The target is a Crp/Fnr family transcriptional regulator from Sphingobacteriaceae, possibly a single domain of it.

Target sequence: MPLSNKYIVAIQHKILEIYPGEVLDYYLLENNTPVISQNSLLSFLGVYTGGSEKVFFPEEKKMISFQTDSGTIEVGIPAEMLPLICVGFADFGISNMHYKGISENAFRLLISLSLSGLSSLIDETKAEE

The binder is a nanobody, numbered sequentially along its chain rather than by an antibody scheme.

Starting sequence: EVQLVESGGGLVQPGGSLRLSCAASGRTFELYTMAWFRQAPGQEREFVAGISSSGDDTLYADSVRGRFTNSRDNSKNTLYLQMNSLRAEDTAVYYCAAKFFLLKGSVRGEEGYHYWGQGTLVTVSS

Modelled complex:
């Protein structure tokens, strides 16, 4: 982590297409931490934030404020947490009928991640031959 | 699904101490911002203490700051409230509440919390 910088900087930006037209913004930070944009994840899941953006715990260890390649400040979530986050949102939507669509989108994301993981494992096996 | 169960309430004299526990079900406890709220008879439910999903940051109502300590143990799925120097005005039903850490919104507002326990009664009386 850069000690002298106000915000850690993204050194790579990719748009991950999960389903046709449905994307997540991926960033690689300068400390080699891969993150998913919080806003892109909430948008994918259909989470409405209502315009209140104040978060009392700005130093949540699971969330990283960083400077994007375009110079804006965004909040990222470590990409490795995405499956657990999907489980949490799926459980949240099941428990609250007003958020049923969020649960469905969380399951869709989890399925896509699982299929991508399986596909990568298959490709790795073929490369060894 | 998260289910929350409070315990540790009881009758205590002014100046005494109690420790409340909130046991949470489920495998995603570490993803939740947690809080304690309380409701005295005839009053609106009010914020007491909040704690980040990691447990590293805490926030207190002015009326309890310095007397109450909010903590959590994510390995045991448990939230704690240590209440010291108790006063008669601390008499209330105490509730634990959870909200998914990724959802934006105020930690102090009860409207941001989606899971609630049934409460545990604390009575401070001589």
């Amino acid at each position: 982590m850069p000690l002298s910088n106000k915000y850690i900087v993204a050194i790579q930006h990719k748009i991950l297409e999960i389903y046709p037209g449905e994307v997540l913004d991926y960033y690689l930070l300068e400390n080699n931490t891969p993150v998913i944009s919080q806003n892109s994840l909430l948008s994918f899941l259909g989470v409405y934030t209502g315009g209140s953006e104040k978060v009392f715990f700005p130093e949540e260890k699971k969330m990283i404020s960083f400077q994007t390649d375009s110079g804006t400040i965004e909040v990222g979530i470590p990409a490795e947490m995405l499956p657990l986050i999907c489980v949490g949102f799926a459980d949240f939507g099941i428990s609250n009928m007003h958020y049923k669509g969020i649960s469905e989108n969380a399951f869709r994301l989890l399925i896509s991640l699982s299929l991508s993981g399986l596909s990568s494992l298959i490709d790795e096996t073929k490369a060894e031959e | 699904e998260v289910q929350l169960v409070e315990s540790g309430g009881g009758l205590v004299q002014p100046g005494g101490s109690l420790r409340l526990s909130c046991a949470a079900s489920g495998r995603t406890f570490e993803l939740y911002t947690m809080a304690w709220f309380r409701q005295a008879p005839g009053q609106e439910r009010e914020f007491v203490a909040g704690i980040s999903s990691s447990g590293d940051d805490t926030l207190y109502a002015d009326s309890v700051r310095g007397r109450f300590t909010n903590s959590r143990d994510n390995s045991k799925n448990t939230l704690y409230l240590q209440m010291n120097s108790l006063r008669a005005e601390d008499t209330a039903v105490y509730y634990c509440a959870a909200k998914f850490f990724l959802l934006k919104g105020s930690v102090r507002g009860e409207e941001g919390y989606h899971y609630w326990g049934q409460g545990t009664l604390v009575t401070v009386s001589s």

The site on the target includes a largely hydrophobic helical face (Leu84, Ile85, Gly88, Phe89, Phe92) and a loop from Lys54 to Met63 that mixes nonpolar and charged residues. All structures and outcomes here are computed, so they are plausible but unverified. Each mutant is made from the working design, the best so far, and compared with it. Mutations always refer to the binder.

Would p.Lys104Asn, in CDR3, be predicted to disrupt binding?

Result: No, predicted binding looks undisturbed, and the working design stands. Lysine hydrogen-bonds to target Asn39 and lies against Leu42, Thr49 and Val55. Asparagine instead bonds to the backbone of target Tyr48 and touches Phe56, apparently an even trade.

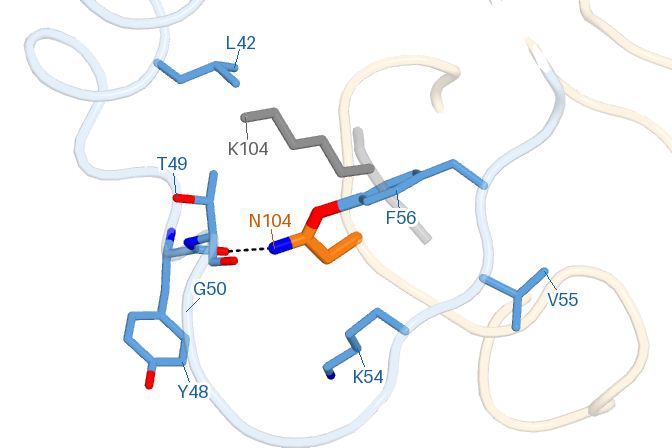
Binder p.Lys104Asn near target Leu42, Tyr48, Thr49, Val55 and Phe56, with the old side chain gray, the new one orange and target residues blue. Throughout, dashed lines are the polar contacts of just the one model drawn; a bond that most other predictions lack is treated as absent in the text.

Is the CDR2 mutant p.Ser53Thr expected to be a poorer binder than the working design?

Result: No, it is modelled as equivalent and is not kept. Threonine retains the hydroxyl and the hydrogen bonds to target Glu60 and Lys62. Added packing against Glu60 may be offset by losses elsewhere, including binder Glu30's backbone bond to target Lys62.

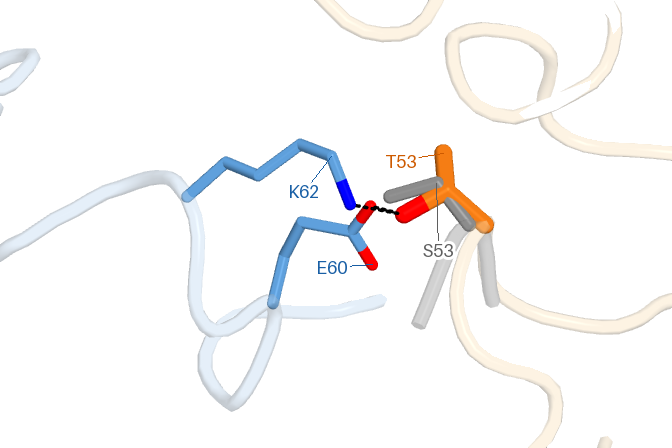
Binder p.Ser53Thr beside target Glu60 and Lys62.

After p.Leu59Tyr, in CDR2, is the binder predicted to attach better?

Result: No, it is predicted to attach less well, so leucine stays. Leucine rests on target Phe57, whereas the mutant cannot be placed reliably on the target. The larger, more rigid ring may fit poorly here.

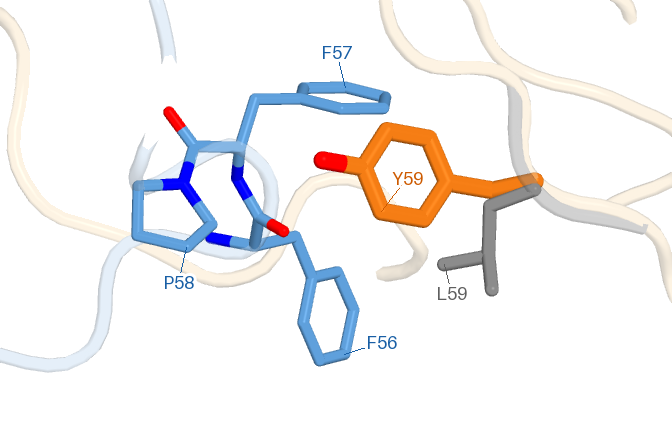
Binder p.Leu59Tyr, laid onto the earlier design's pose, near target Phe56, Phe57 and Pro58.

Is p.Asp57Ser, in CDR2, a predicted upgrade for binding?

Result: Yes, it is a predicted upgrade and becomes the working design. Both residues touch target Phe57, but aspartate puts a negative charge near target Glu59. Neutral serine probably helps by removing that repulsion.

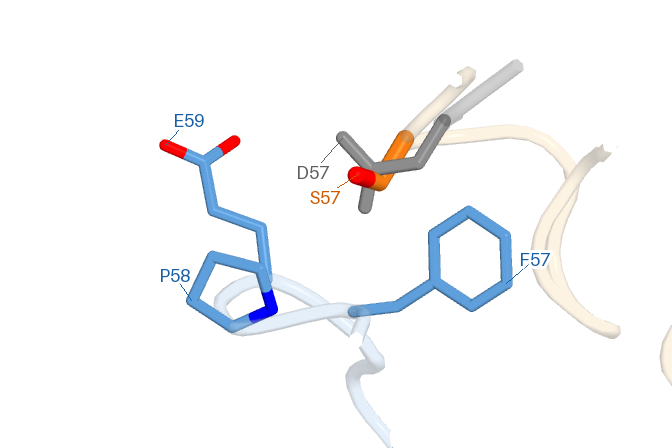
Binder p.Asp57Ser beside target Phe57, Pro58 and Glu59.

Would p.Val107Ile, in CDR3, disrupt modelled binding?

Result: No, it enhances modelled binding and is carried forward. Valine contacts target Phe56 and Phe57, while the longer isoleucine contacts Val55 and Phe57. Backbone hydrogen bonds also form between binder Gly105 and target Val55, and binder Ser57 bonds to the backbone of target Pro58. The extra carbon may seat the binder more snugly along this loop.

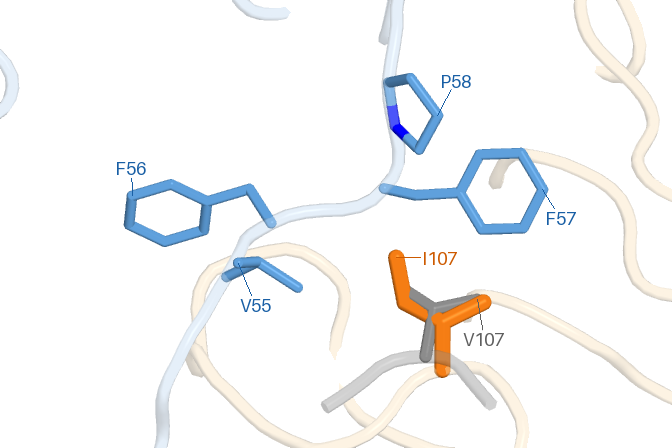
Binder p.Val107Ile beside target Val55, Phe56, Phe57 and Pro58.

Is the CDR3 mutant p.Phe101Tyr computed to be a poorer binder?

Result: No, it is computed to bind better and becomes the working design. The ring stays against target Lys62 and Met63, exchanging Glu60 and Ile85 for Glu59 and Met81. A hydroxyl plausibly suits this partly polar spot, and later models of designs carrying Tyr101 show it hydrogen-bonded to the backbone of target Lys62.

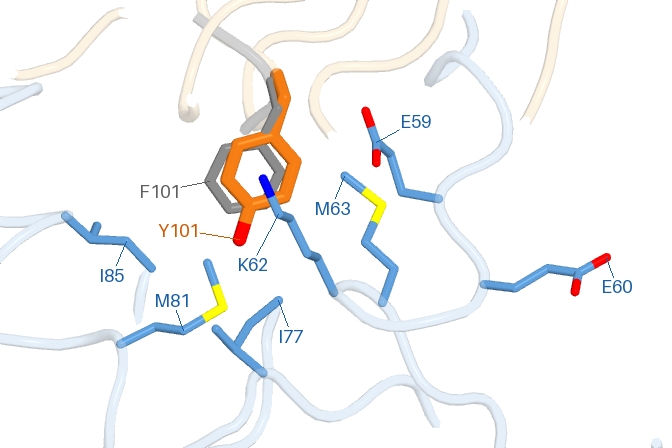
Binder p.Phe101Tyr among target Glu59, Glu60, Lys62, Met63, Met81 and Ile85.

With p.Lys99Asp, in CDR3, is the binder expected to attach better?

Result: No, predicted attachment is far worse, and lysine stays. Lys99 has no lasting contact with the target, yet the mutant has no dependable binding pose. Contacts do not explain this, though reversing the charge might disturb the shape of CDR3.

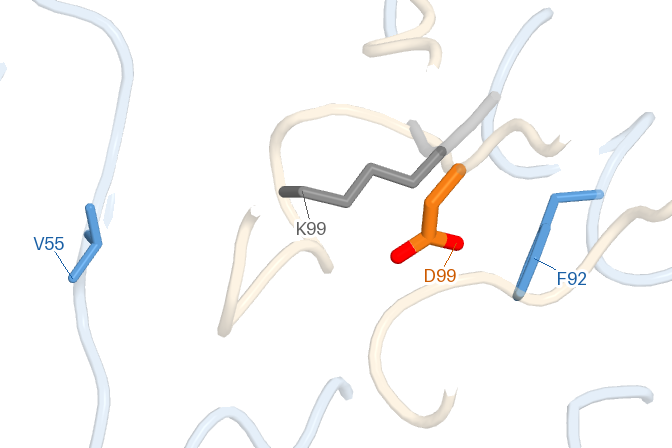
Binder p.Lys99Asp with target Val55 and Phe92.

Does p.Tyr115Met, in CDR3, upgrade predicted binding?

Result: No, it is a large predicted downgrade and is dropped. Tyrosine lies against target Phe92 and Ser95 and hydrogen-bonds to Asn96. The mutant's placement is uncertain, perhaps because methionine offers neither a flat ring nor a hydroxyl.

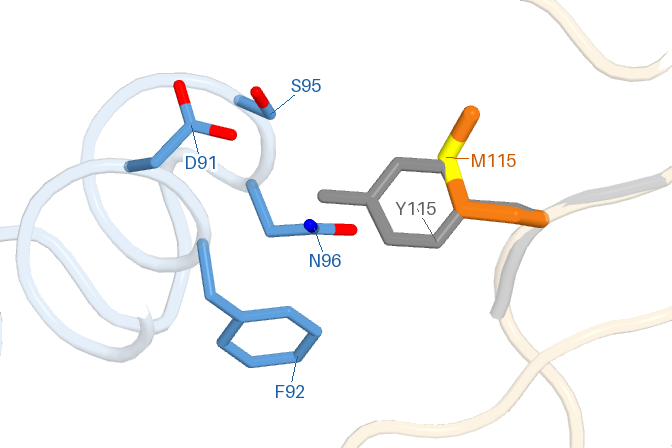
Binder p.Tyr115Met, laid onto the earlier design's pose, near target Asp91, Phe92, Ser95 and Asn96.

Would p.Phe100Leu, in CDR3, be expected to disrupt binding?

Result: No, it enhances predicted binding and joins the working design. Leucine keeps phenylalanine's contacts with target Gly88 and Phe89 and adds Phe92. Elsewhere, binder Leu102 reaches target Ile77, and binder Ser52 touches target Glu60. A smaller, branched side chain may nestle better against this helix.

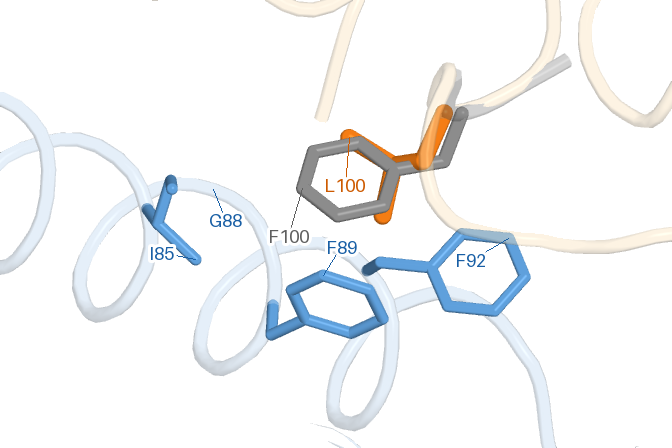
Binder p.Phe100Leu beside target Ile85, Gly88, Phe89 and Phe92.

Does p.Ser106Asn, in CDR3, make a poorer binder in the model?

Result: No, the modelled binder is equivalent, and serine stays. Serine makes no consistent target contact and asparagine only grazes target Lys54, so this side chain seems to contribute little.

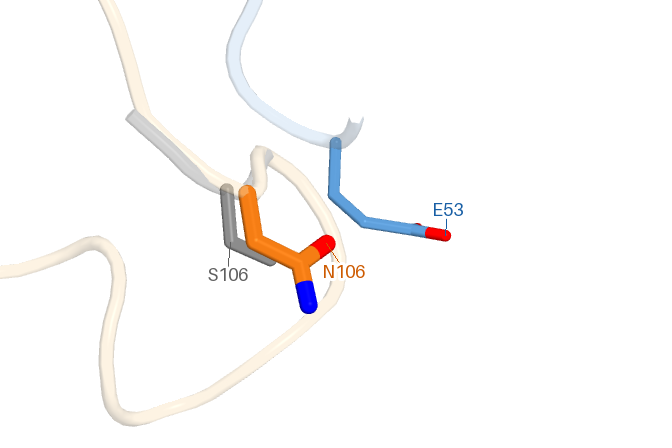
Binder p.Ser106Asn near target Glu53.

Is attachment predicted to improve after p.Leu103Ala, in CDR3?

Result: No, it is predicted to be far weaker, so leucine is retained. Leucine sits against target Phe89 and Phe92, while the mutant yields no trustworthy pose. Alanine is probably too short to cover these rings, removing a hydrophobic anchor.

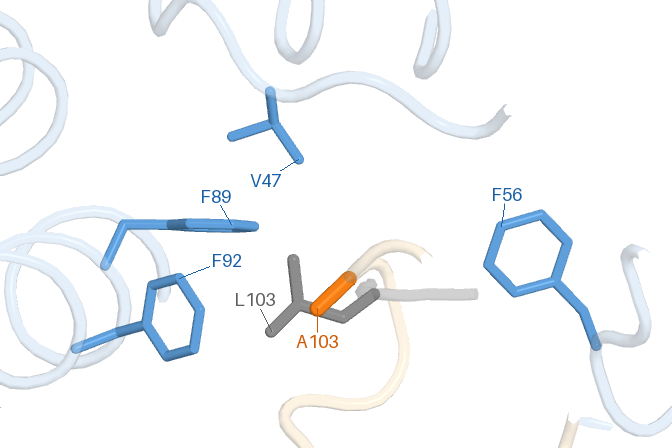
Binder p.Leu103Ala near target Val47, Phe56, Phe89 and Phe92.

Is p.Lys104Pro, in CDR3, an upgrade in computed binding?

Result: No, it is computed to be a sideways move and is not adopted. Proline keeps lysine's current contacts with target Thr49, Lys54 and Phe56, and swaps Val55 for Val47. Together with the asparagine mutant, this suggests the positive charge is dispensable.

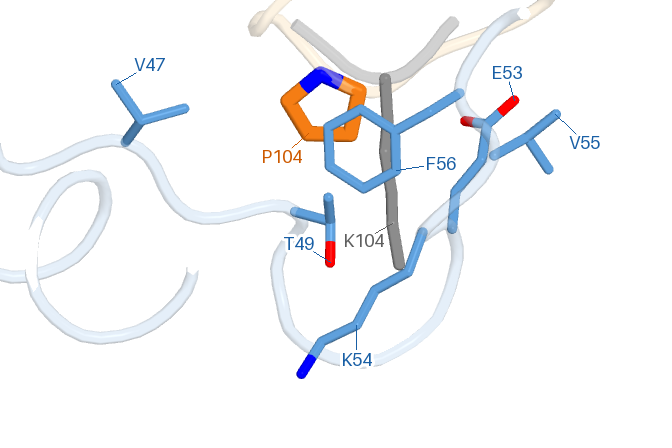
Binder p.Lys104Pro among target Val47, Thr49, Lys54, Val55 and Phe56.

Would p.Thr28Ser, in CDR1, disrupt binding in the model?

Result: Yes, modelled binding weakens, and threonine stays. Threonine rests on target Val87 and Gly88, but serine only brushes these and Leu84. Binder Arg27 gains a salt bridge to target Asp91, while binder Glu1 and Tyr101 lose hydrogen bonds to the target. Threonine's methyl group seems to matter for a close fit.

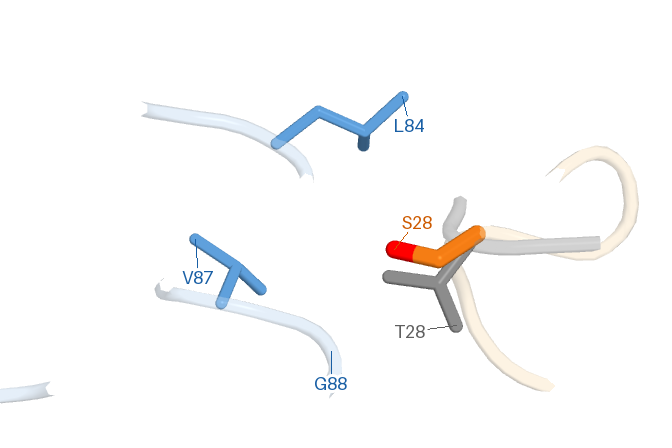
Binder p.Thr28Ser beside target Leu84, Val87 and Gly88.

Is the CDR2 mutant p.Leu59Ala predicted to be a poorer binder?

Result: Yes, it is predicted to be poorer and is set aside. Leucine now spans target Phe57 and Pro58, whereas alanine reaches only Phe57. The salt bridge from binder Asp56 to target Lys61 also disappears. Since tyrosine fares worse too, an intermediate size seems to fit best.

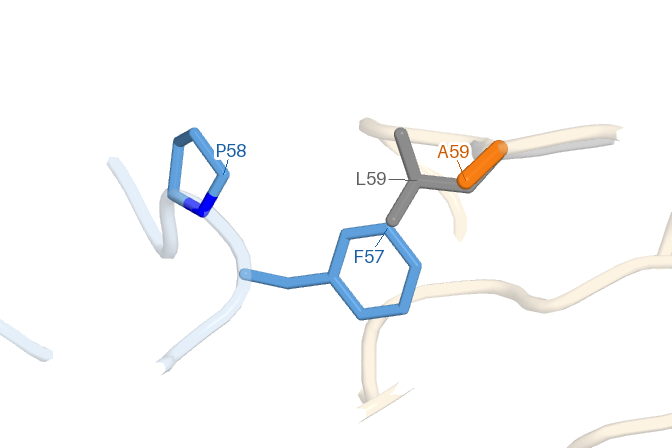
Binder p.Leu59Ala beside target Phe57 and Pro58.

After p.Thr28Met, in CDR1, does the modelled binder attach better?

Result: No, its modelled attachment is much poorer, so threonine remains. Methionine keeps target Val87 but trades Gly88 for Leu84, and binder Tyr101 again loses its bond to the backbone of target Lys62. Considered alongside serine, this suggests the helix surface suits a compact, branched residue.

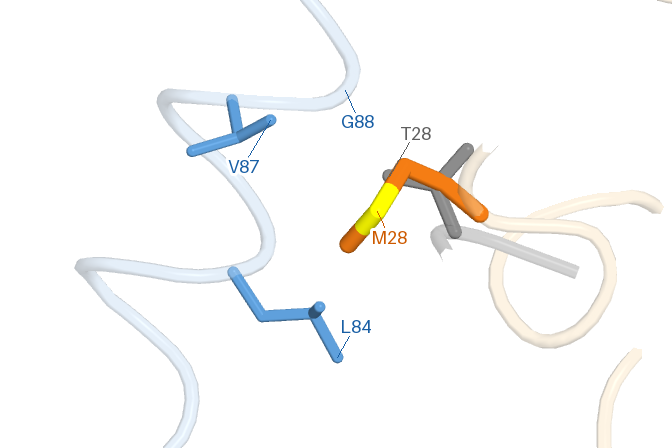
Binder p.Thr28Met beside target Leu84, Val87 and Gly88.

Is p.Leu31Met, in CDR1, expected to be an upgrade for binding?

Result: No, it is a steep predicted downgrade and is dropped. Methionine keeps leucine's contacts with target Leu84 and Ile85 and adds Lys62. However, binder Ser57 and Leu59 lose hold of target Pro58, and binder Ser52 leaves target Glu60. The longer chain may nudge CDR2 out of place, although the contacts do not fully explain so large a drop.

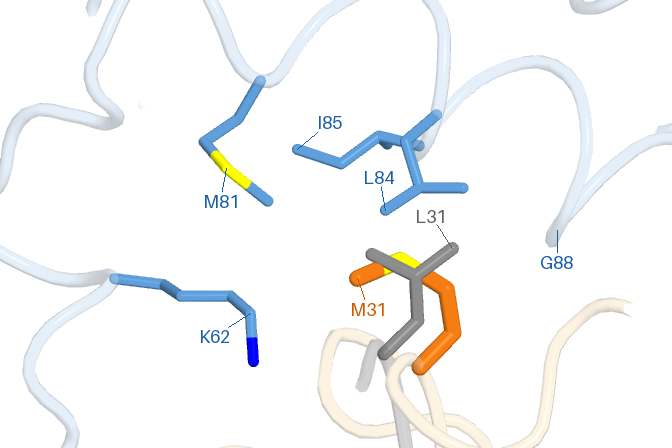
Binder p.Leu31Met among target Lys62, Met81, Leu84, Ile85 and Gly88.

The best design overall is p.Asp57Ser + p.Phe100Leu + p.Phe101Tyr + p.Val107Ile. It is predicted to bind far better than the starting nanobody, with a confidently modelled interface.

Final sequence: EVQLVESGGGLVQPGGSLRLSCAASGRTFELYTMAWFRQAPGQEREFVAGISSSGDSTLYADSVRGRFTNSRDNSKNTLYLQMNSLRAEDTAVYYCAAKLYLLKGSIRGEEGYHYWGQGTLVTVSS

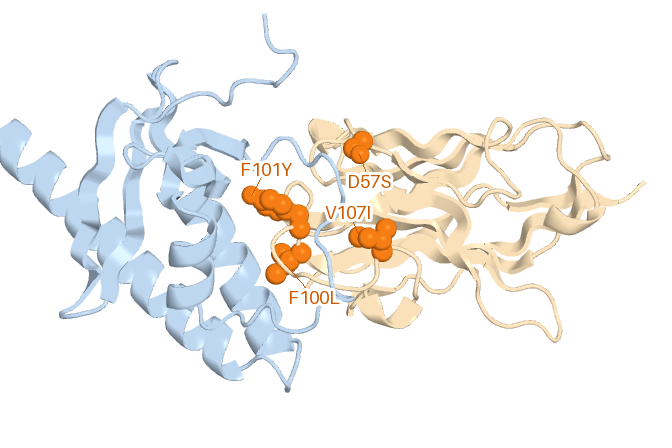
The whole final complex, with the target pale blue, the binder pale orange and side chains that differ from the start shown as orange spheres.

Against the target's helical face, the predictions favor well-fitted hydrophobic side chains: binder Leu100 and Leu103 on target Phe89 and Phe92, binder Leu31 on target Leu84 and Ile85, and compact binder Thr28 on target Val87 and Gly88. Binder Tyr115 supplies both a ring and a hydrogen bond near target Phe92 and Asn96.

Along the target's loop, they favor binder Ile107 and Leu59 around target Phe57, binder Tyr101 by target Lys62 and Met63, and neutral binder Ser57 near target Glu59. Binder position 53 accepts either serine or threonine, while positions 104 and 106 tolerate the substitutions tried.

The predictions argue against a negative charge at binder position 57 or 99, shrinking the side chain at 28, 59 or 103, tyrosine at 59, and methionine at 28, 31 or 115.